Mutating a minibinder against a Prevotellaceae DUF3450 protein

The target is a DUF3450 domain-containing protein from Prevotellaceae, possibly just one domain of it. Its binding site is a long helical surface, rich in leucine and isoleucine, with a phenylalanine near one end and a glutamine and an asparagine near the other.

Target sequence: MASIEDMERQDFINTITELKAMIGSLKLTIDTLRQTINSQNATIASLQKSMDRLQSAYDNTIKERDDLNNRLNRSKT

The binder has 68 residues and lays two helices, joined by a loop, along this surface.

Starting sequence: SKEEGEKQVNEVEQAVKDLRATVDELEEDNKPDTGRNGEKLQKLVDEFKEGLSRAADIVELLKEMLAQ

Modelled complex:
């Protein structure tokens, strides 16, 4: 049979145990937030790199077309 | 003992404060205003802050229990 003091001590222990579990869950959540942010930043960087490569390929295609036109015009002579 | 209880409450209070500082820093550093990913991130931050508020309430309850 528990005394009033024992019941109050058990309530304190139960409450702090619950709080520690909540803190543990919050720590896992903050790690998920960090991973989400890092994934978003990596996606943005990958898209920027892909856009740069596409622009370079387009620029090269235009240069090749211009070179072919110049050669064609010279050969008419 | 009351000393051990006070030590445990102080430790968990500091952990809550540290988590709040961490989420505030993450929110400030990564506050995108556009896109579905930005909305999803803000929802997670808001849910986290609600959890912090509940944890802070429990810390105050523990302090009241120690004062008795």
């Amino acid at each position: 049979m528990a005394s009033i003091e024992d019941m109050e001590r058990q309530d304190f222990i139960n409450t702090i145990t619950e709080l520690k579990a909540m803190i543990g869950s919050l720590k896992l959540t903050i790690d998920t937030l960090r991973q989400t942010i890092n994934s978003q930043n990596a996606t943005i960087a990958s898209l920027q790199k892909s856009m740069d490569r596409l622009q370079s390929a387009y620029d090269n295609t235009i240069k090749e077309r211009d070179d072919l036109n110049n050669r064609l015009n010279r050969s008419k002579t | 003992s009351k000393e051990e209880g006070e030590k445990q409450v102080n430790e968990v209070e500091q952990a809550v404060k540290d988590l709040r500082a961490t989420v505030d820093e993450l929110e400030e550093d990564n506050k995108p205003d556009t896109g579905r990913n930005g909305e999803k991130l803000q929802k997670l931050v808001d849910e986290f802050k609600e959890g912090l508020s509940r944890a802070a309430d429990i810390v105050e309850l523990l302090k009241e229990m120690l004062a008795q």

All structures here are computed, and each mutation's effect is inferred from a model's assessment of the interface rather than measured. Each candidate is made from the current lead, the best design so far, and compared with it.

What does p.Leu19Ile do in the binder's first helix?

Prediction: The candidate is far less likely to bind, by the model. Binder Leu19 rests against target Leu26 and Lys27, whereas the isoleucine version cannot be placed reliably. Isoleucine branches next to the backbone, which may suit this helical position poorly.

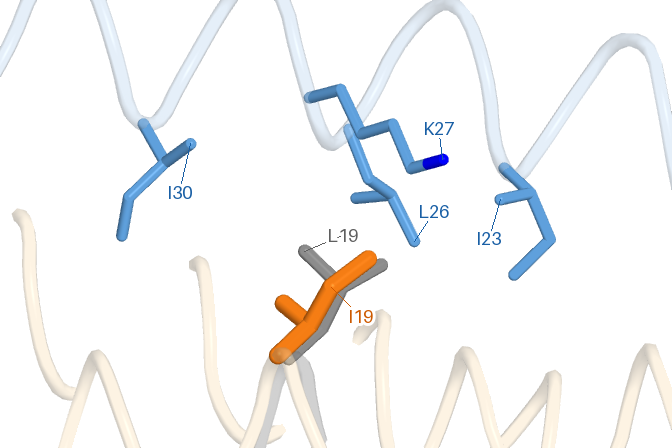
Binder p.Leu19Ile, with the old side chain gray, the new one orange, and target Ile23, Leu26, Lys27 and Ile30 blue. Each close-up shows one of several predicted models, with close polar atoms joined by dashes; only those that persist from model to model count as bonds in the text.

How does p.Asp33Ile fare in the binder's loop?

Prediction: It is predicted to be helpful, and the candidate becomes the current lead. The aspartate has no stable contact, while isoleucine grazes target Gln40, Asn41 and Ile44. Binder Val12 also gains target Ile16. A nonpolar group probably sits more comfortably near target Ile44 than a charge does.

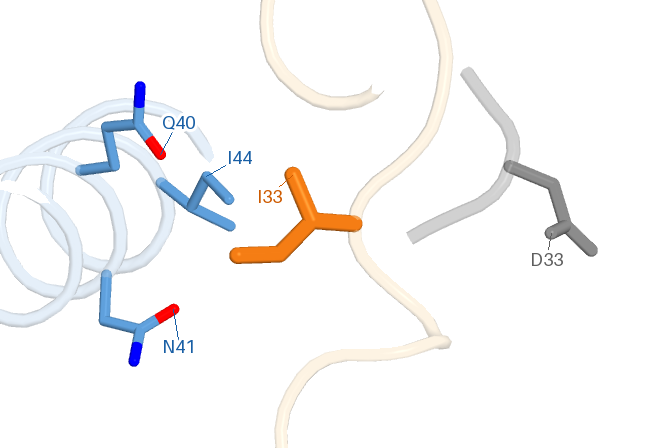
Binder p.Asp33Ile near target Gln40, Asn41 and Ile44, with the old binder overlaid on the new pose.

Does shortening a second-helix side chain with p.Leu61Val matter?

Prediction: The mutation is expected to be harmless, but is not kept. A faint contact with target Thr15 disappears and binder Val23 meets target Ile30, suggesting that the leucine adds little to the interface.

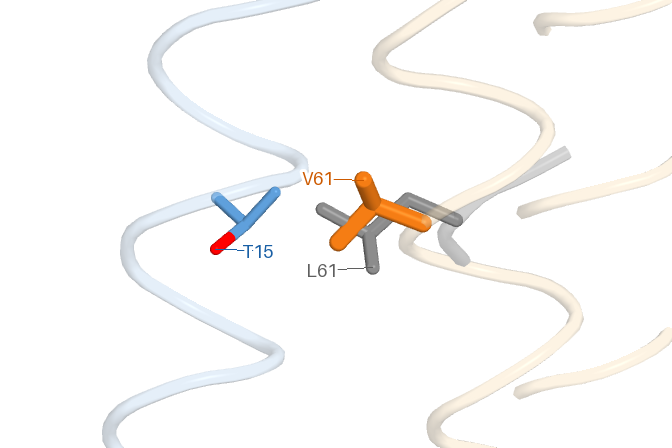
Binder p.Leu61Val beside target Thr15.

What about p.Asn37Leu, early in the second helix?

Prediction: Binding is about as likely, by the model, and the current lead stays. Leucine settles against target Gln40, which the asparagine only brushes. Contacts elsewhere are both gained and lost, perhaps cancelling out.

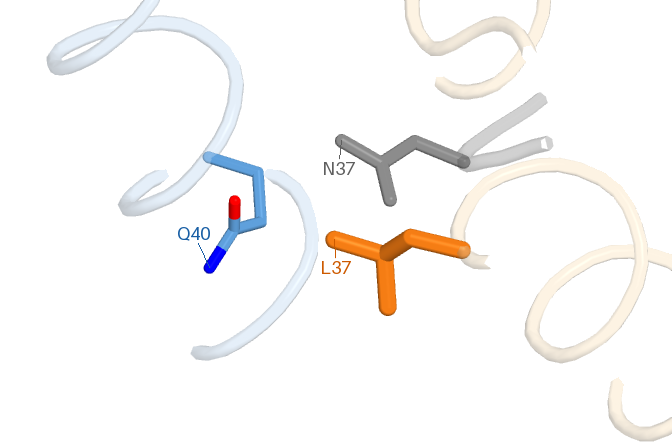
Binder p.Asn37Leu beside target Gln40.

What follows when p.Val16Met lengthens a first-helix side chain?

Prediction: This is predicted to be harmful. Either residue lies against target Ile23, but binder Val12 loses target Ile16 and Lys20, and binder Ala15 loses target Ile23. Methionine may push its neighbours away, at a cost that a new backbone hydrogen bond from binder Asn37 to target Gln40 does not repay.

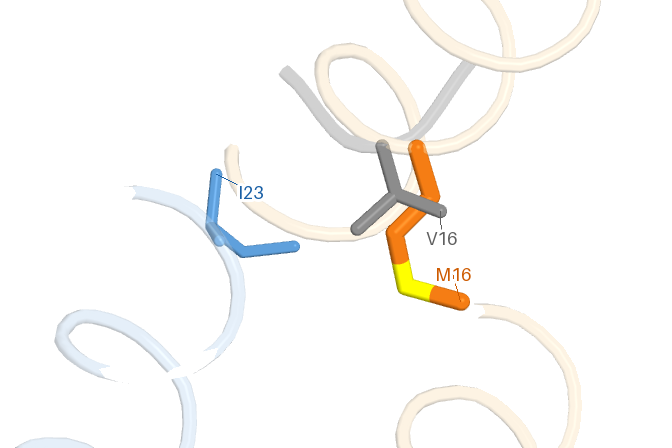
Binder p.Val16Met beside target Ile23.

How does a negative charge from p.Asn30Asp affect the end of the first helix?

Prediction: It is modelled as harmless and is not carried forward. Both side chains lean on target Ile37, plausibly because they are so alike in shape.

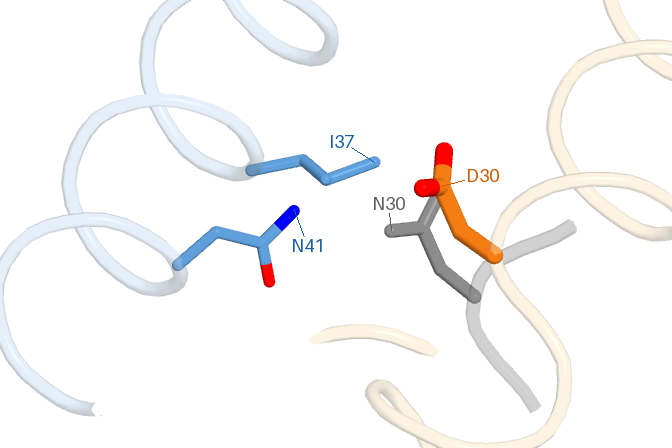
Binder p.Asn30Asp near target Ile37 and Asn41.

What happens when p.Gly5Ile adds a side chain early in the first helix?

Prediction: By the model, binding becomes far less likely. Binder Gly5 lightly touches target Phe12, and with isoleucine no dependable arrangement of the complex emerges. There may be too little room for a bulky group.

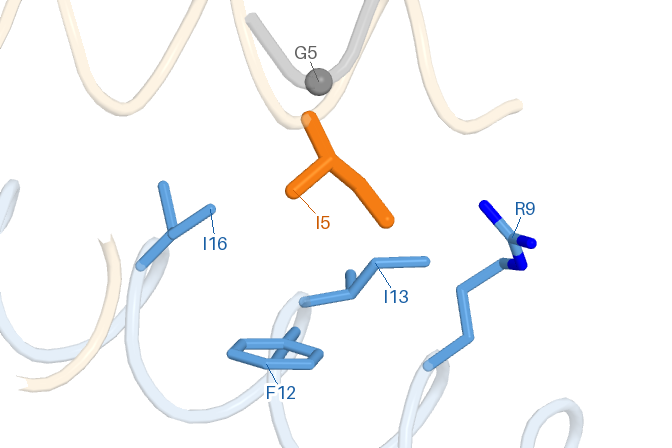
Binder p.Gly5Ile near target Arg9, Phe12, Ile13 and Ile16.

What comes of removing a ring from the second helix with p.Phe48Leu?

Prediction: The candidate is more likely to bind, by the model, and takes over as the current lead. Leucine keeps target Thr29 and Ile30 but gives up target Leu26, which binder Leu52 now reaches. Among other shifts, binder Val23 gains target Ile30 and binder Leu41 gains target Leu33. The smaller side chain may let the helices nest better.

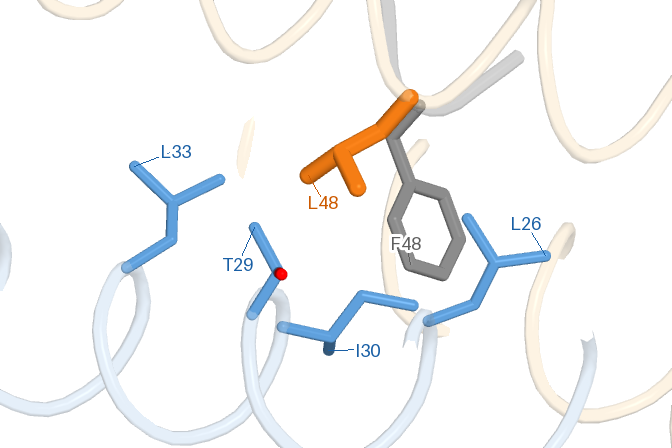
Binder p.Phe48Leu near target Leu26, Thr29, Ile30 and Leu33.

How do two polar replacements in the second helix, p.Leu41Asn and p.Leu44Thr, fare together?

Prediction: The pair is predicted to be helpful, and both join the current lead. At binder position 41, asparagine keeps target Leu33, trades target Thr36 for Ile37, and adds a hydrogen bond to target Gln40. Binder Thr44 retains target Leu33 but loses Thr29. The hydrogen bond may contribute, though neither mutation is tested alone.

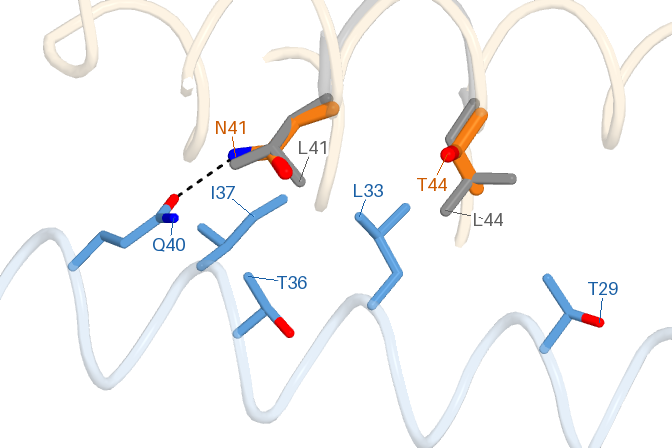
Binder p.Leu41Asn and p.Leu44Thr near target Thr29, Leu33, Thr36, Ile37 and Gln40.

What if p.Asn41Lys replaces that new asparagine?

Prediction: The change is computed to be harmful. Lysine preserves contact with target Leu33 and Ile37 and the hydrogen bond to target Gln40, and adds packing against target Thr36 and Gln40. These contacts do not explain the decline, although a charge beside nonpolar residues could be costly.

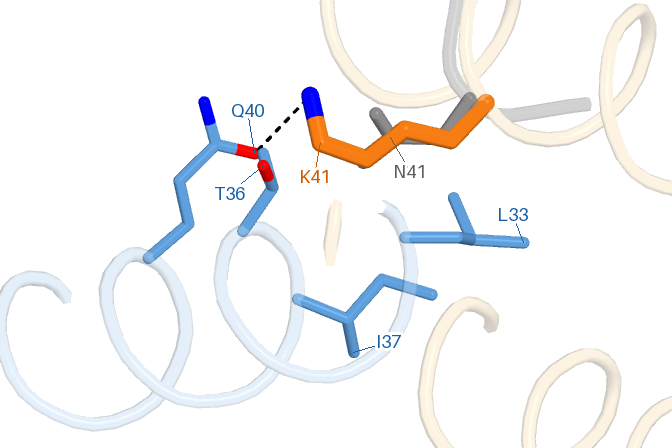
Binder p.Asn41Lys near target Leu33, Thr36, Ile37 and Gln40.

How does the first helix respond to p.Gln8Asp?

Prediction: The mutation is predicted to be harmless, leaving the current lead in place. Glutamine's hydrogen bond to target Lys20 gives way to glancing contacts with target Ile16 and Lys20. Attraction between opposite charges may compensate for the shorter reach.

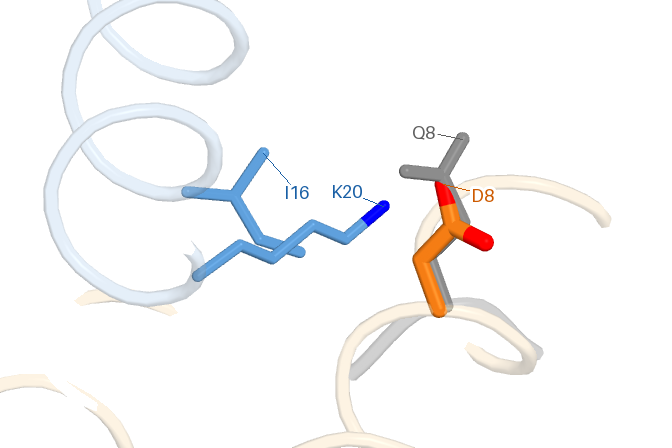
Binder p.Gln8Asp near target Ile16 and Lys20.

What do p.Leu48Asn and p.Ala55Leu do together in the second helix?

Prediction: They make the candidate less likely to bind, by the model. Binder Asn48 holds target Ile30 but loses Thr29. Binder Leu55 presses against target Leu19, Met22, Ile23 and Leu26, where alanine only skims the first two. A buried amide or a crowding leucine could be responsible.

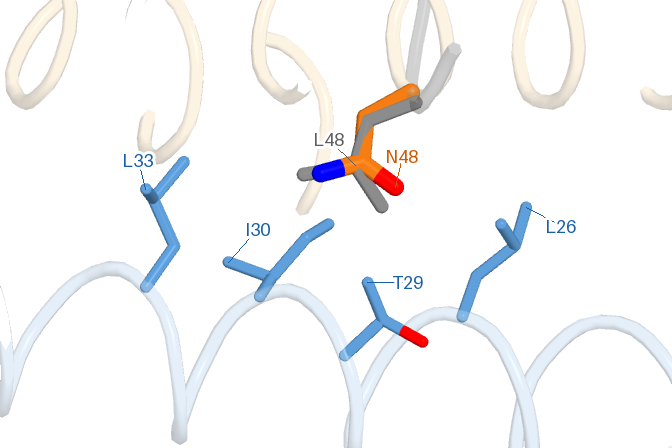
Binder p.Leu48Asn near target Leu26, Thr29, Ile30 and Leu33.

What is the effect of p.Gly51Trp, midway along the second helix?

Prediction: It is expected to be harmless and is not adopted. Tryptophan covers target Met22 and Leu26, which glycine scarcely reaches, while binder Ile33 loses target Ile44. There seems to be room here, with no net reward for filling it.

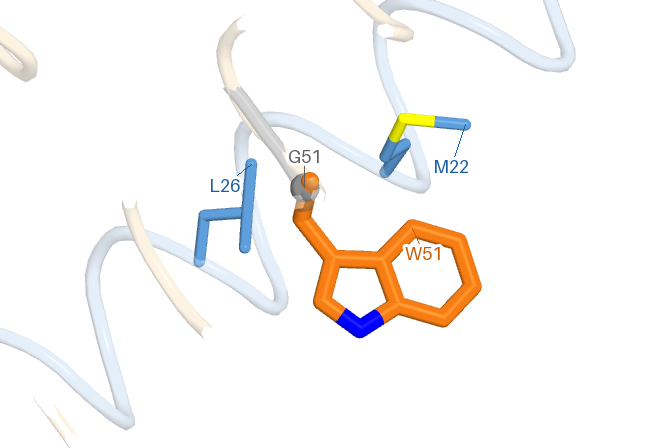
Binder p.Gly51Trp near target Met22 and Leu26.

Does an extra carbon from p.Val12Leu matter in the first helix?

Prediction: The modelled likelihood of binding is about unchanged, so valine stays. Leucine adds target Ile16 to valine's contacts with target Leu19, Lys20 and Ile23. In exchange, binder Gln8 loses its hydrogen bond to target Lys20, and binder Thr22 leaves target Ile30.

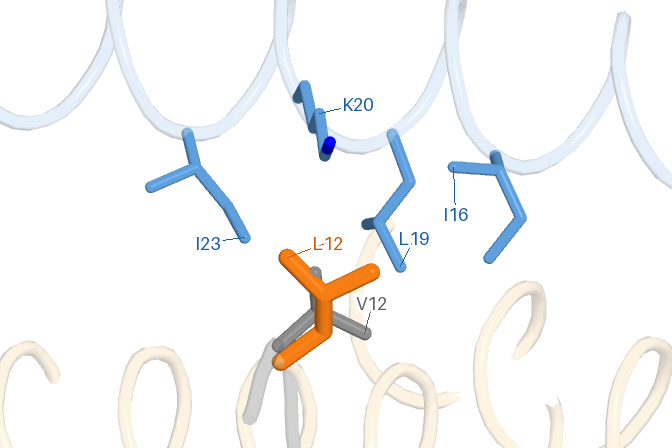
Binder p.Val12Leu near target Ile16, Leu19, Lys20 and Ile23.

How does the loop take p.Ile33Val?

Prediction: This is predicted to be harmless, and the current lead keeps isoleucine. Binder Ile33 by now lies against target Ile37, Gln40, Asn41 and Ile44, of which valine retains only Gln40. Being nonpolar may matter more here than reaching every neighbour.

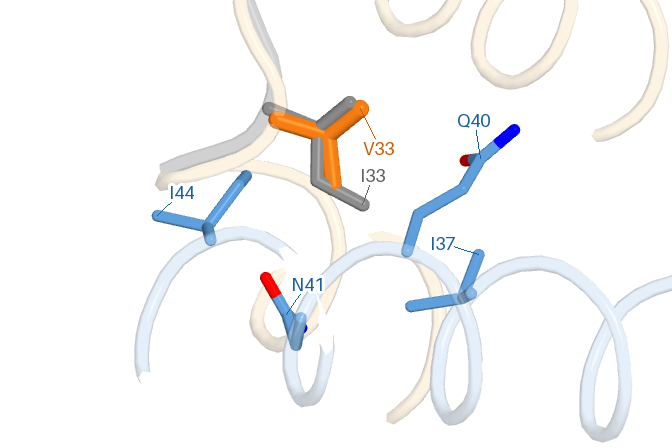
Binder p.Ile33Val near target Ile37, Gln40, Asn41 and Ile44.

What happens when p.Ala15Lys adds a charge to the first helix?

Prediction: By the model, the candidate is about as likely to bind, and it is set aside. Both residues make only slight contact with target Ile23, so the lysine's charge can probably point into solvent.

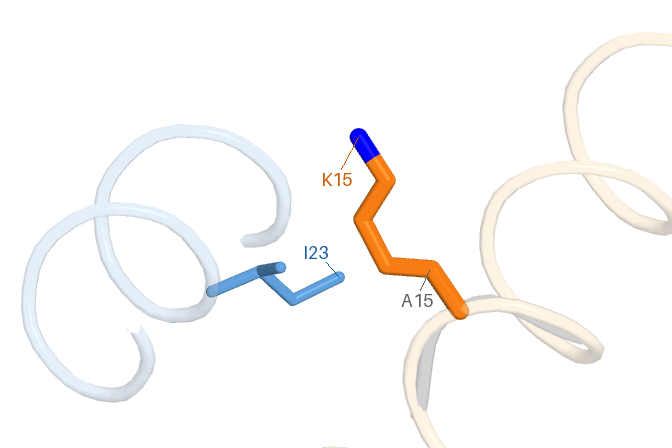
Binder p.Ala15Lys beside target Ile23.

How do two second-helix tyrosines, p.Asn41Tyr and p.Ile58Tyr, fare?

Prediction: Together they are predicted to be harmful. Binder Tyr41 keeps target Leu33 but loses target Ile37 and the hydrogen bond to target Gln40. Binder Tyr58 extends beyond target Leu19 and Met22 to target Thr15 and Glu18. Binder Gln8, Thr22 and Leu26 also lose contacts, so either ring, or both, may shift the fit.

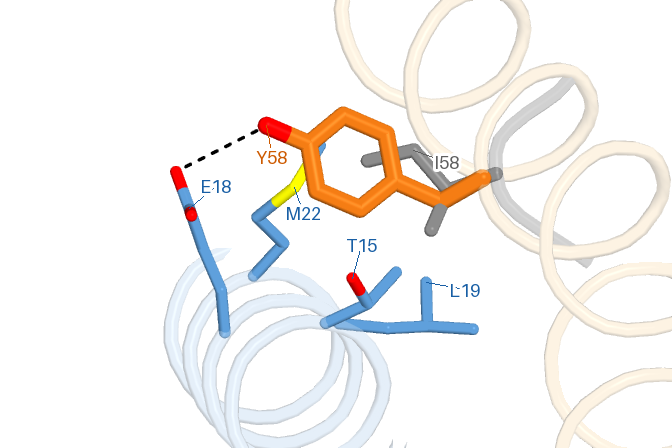
Binder p.Ile58Tyr near target Thr15, Glu18, Leu19 and Met22.

What does p.Pro32Asn do to the loop?

Prediction: It is computed to be harmless and is not retained. Either residue just brushes target Asn41 and Ile44, suggesting that proline's rigidity is dispensable here.

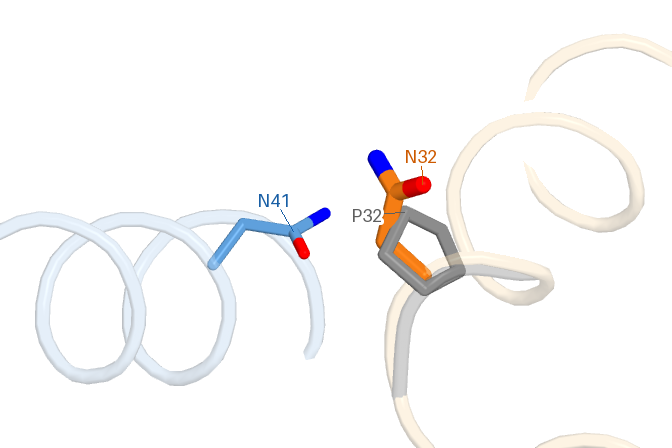
Binder p.Pro32Asn beside target Asn41.

What results from pairing p.Leu19Pro in the first helix with p.Leu48Phe in the second?

Prediction: Binding is less likely, by the model. Binder Leu19 contacts target Lys27 and Ile30, while proline has no lasting partner. Binder Phe48 keeps target Ile30 and swaps target Thr29 for Leu26. Proline tends to disrupt helices, and phenylalanine already trails leucine at position 48, so both may contribute.

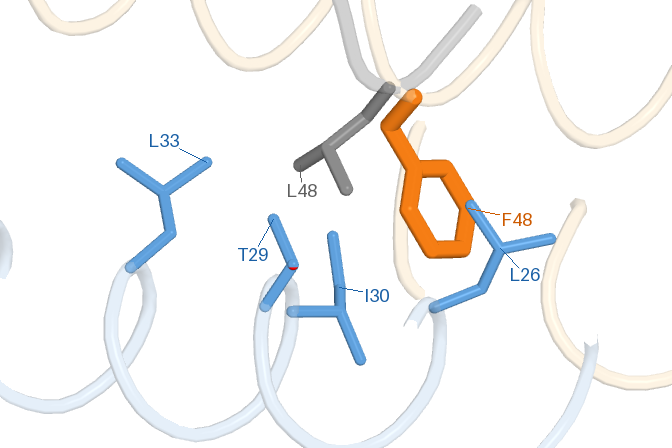
Binder p.Leu48Phe near target Leu26, Thr29, Ile30 and Leu33.

The best design overall carries p.Asp33Ile, p.Leu41Asn, p.Leu44Thr and p.Phe48Leu. By the model, it is far more likely to bind than the starting design, and its interface is predicted with confidence.

Final sequence: SKEEGEKQVNEVEQAVKDLRATVDELEEDNKPITGRNGEKNQKTVDELKEGLSRAADIVELLKEMLAQ

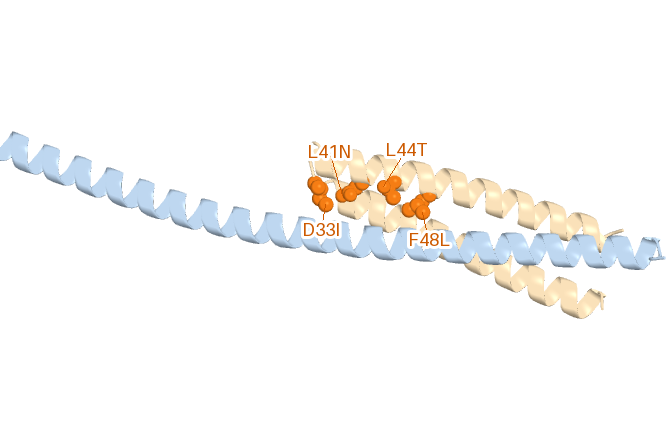
The whole final complex, with the target pale blue, the binder pale orange, and side chains that differ from the start as orange spheres.

The predictions favor a long, mostly nonpolar binder face. Binder Val9, Leu62, Met65 and Leu66 gather around target Phe12, while binder Val12, Val16 and Ile58 cover target Leu19, Met22 and Ile23. Binder Leu19, Thr22, Val23 and Leu48 surround target Ile30, and binder Leu52 meets target Leu26. Several of these positions are never varied, so their roles rest on modelled contacts alone. In the binder, leucine is preferred to isoleucine at 19 and to phenylalanine at 48.

Toward target Gln40, the predictions favor isoleucine or valine at binder position 33, and the small polar pair of binder Asn41 and Thr44. Binder positions 8, 12, 15, 30, 32, 37, 51 and 61 accept the replacements tried without clear benefit, so extra contact alone is a poor guide. The predictions argue most strongly against isoleucine at binder positions 5 and 19. They also disfavor binder Met16 and Lys41, and the binder pairs Asn48 with Leu55, Tyr41 with Tyr58, and Pro19 with Phe48.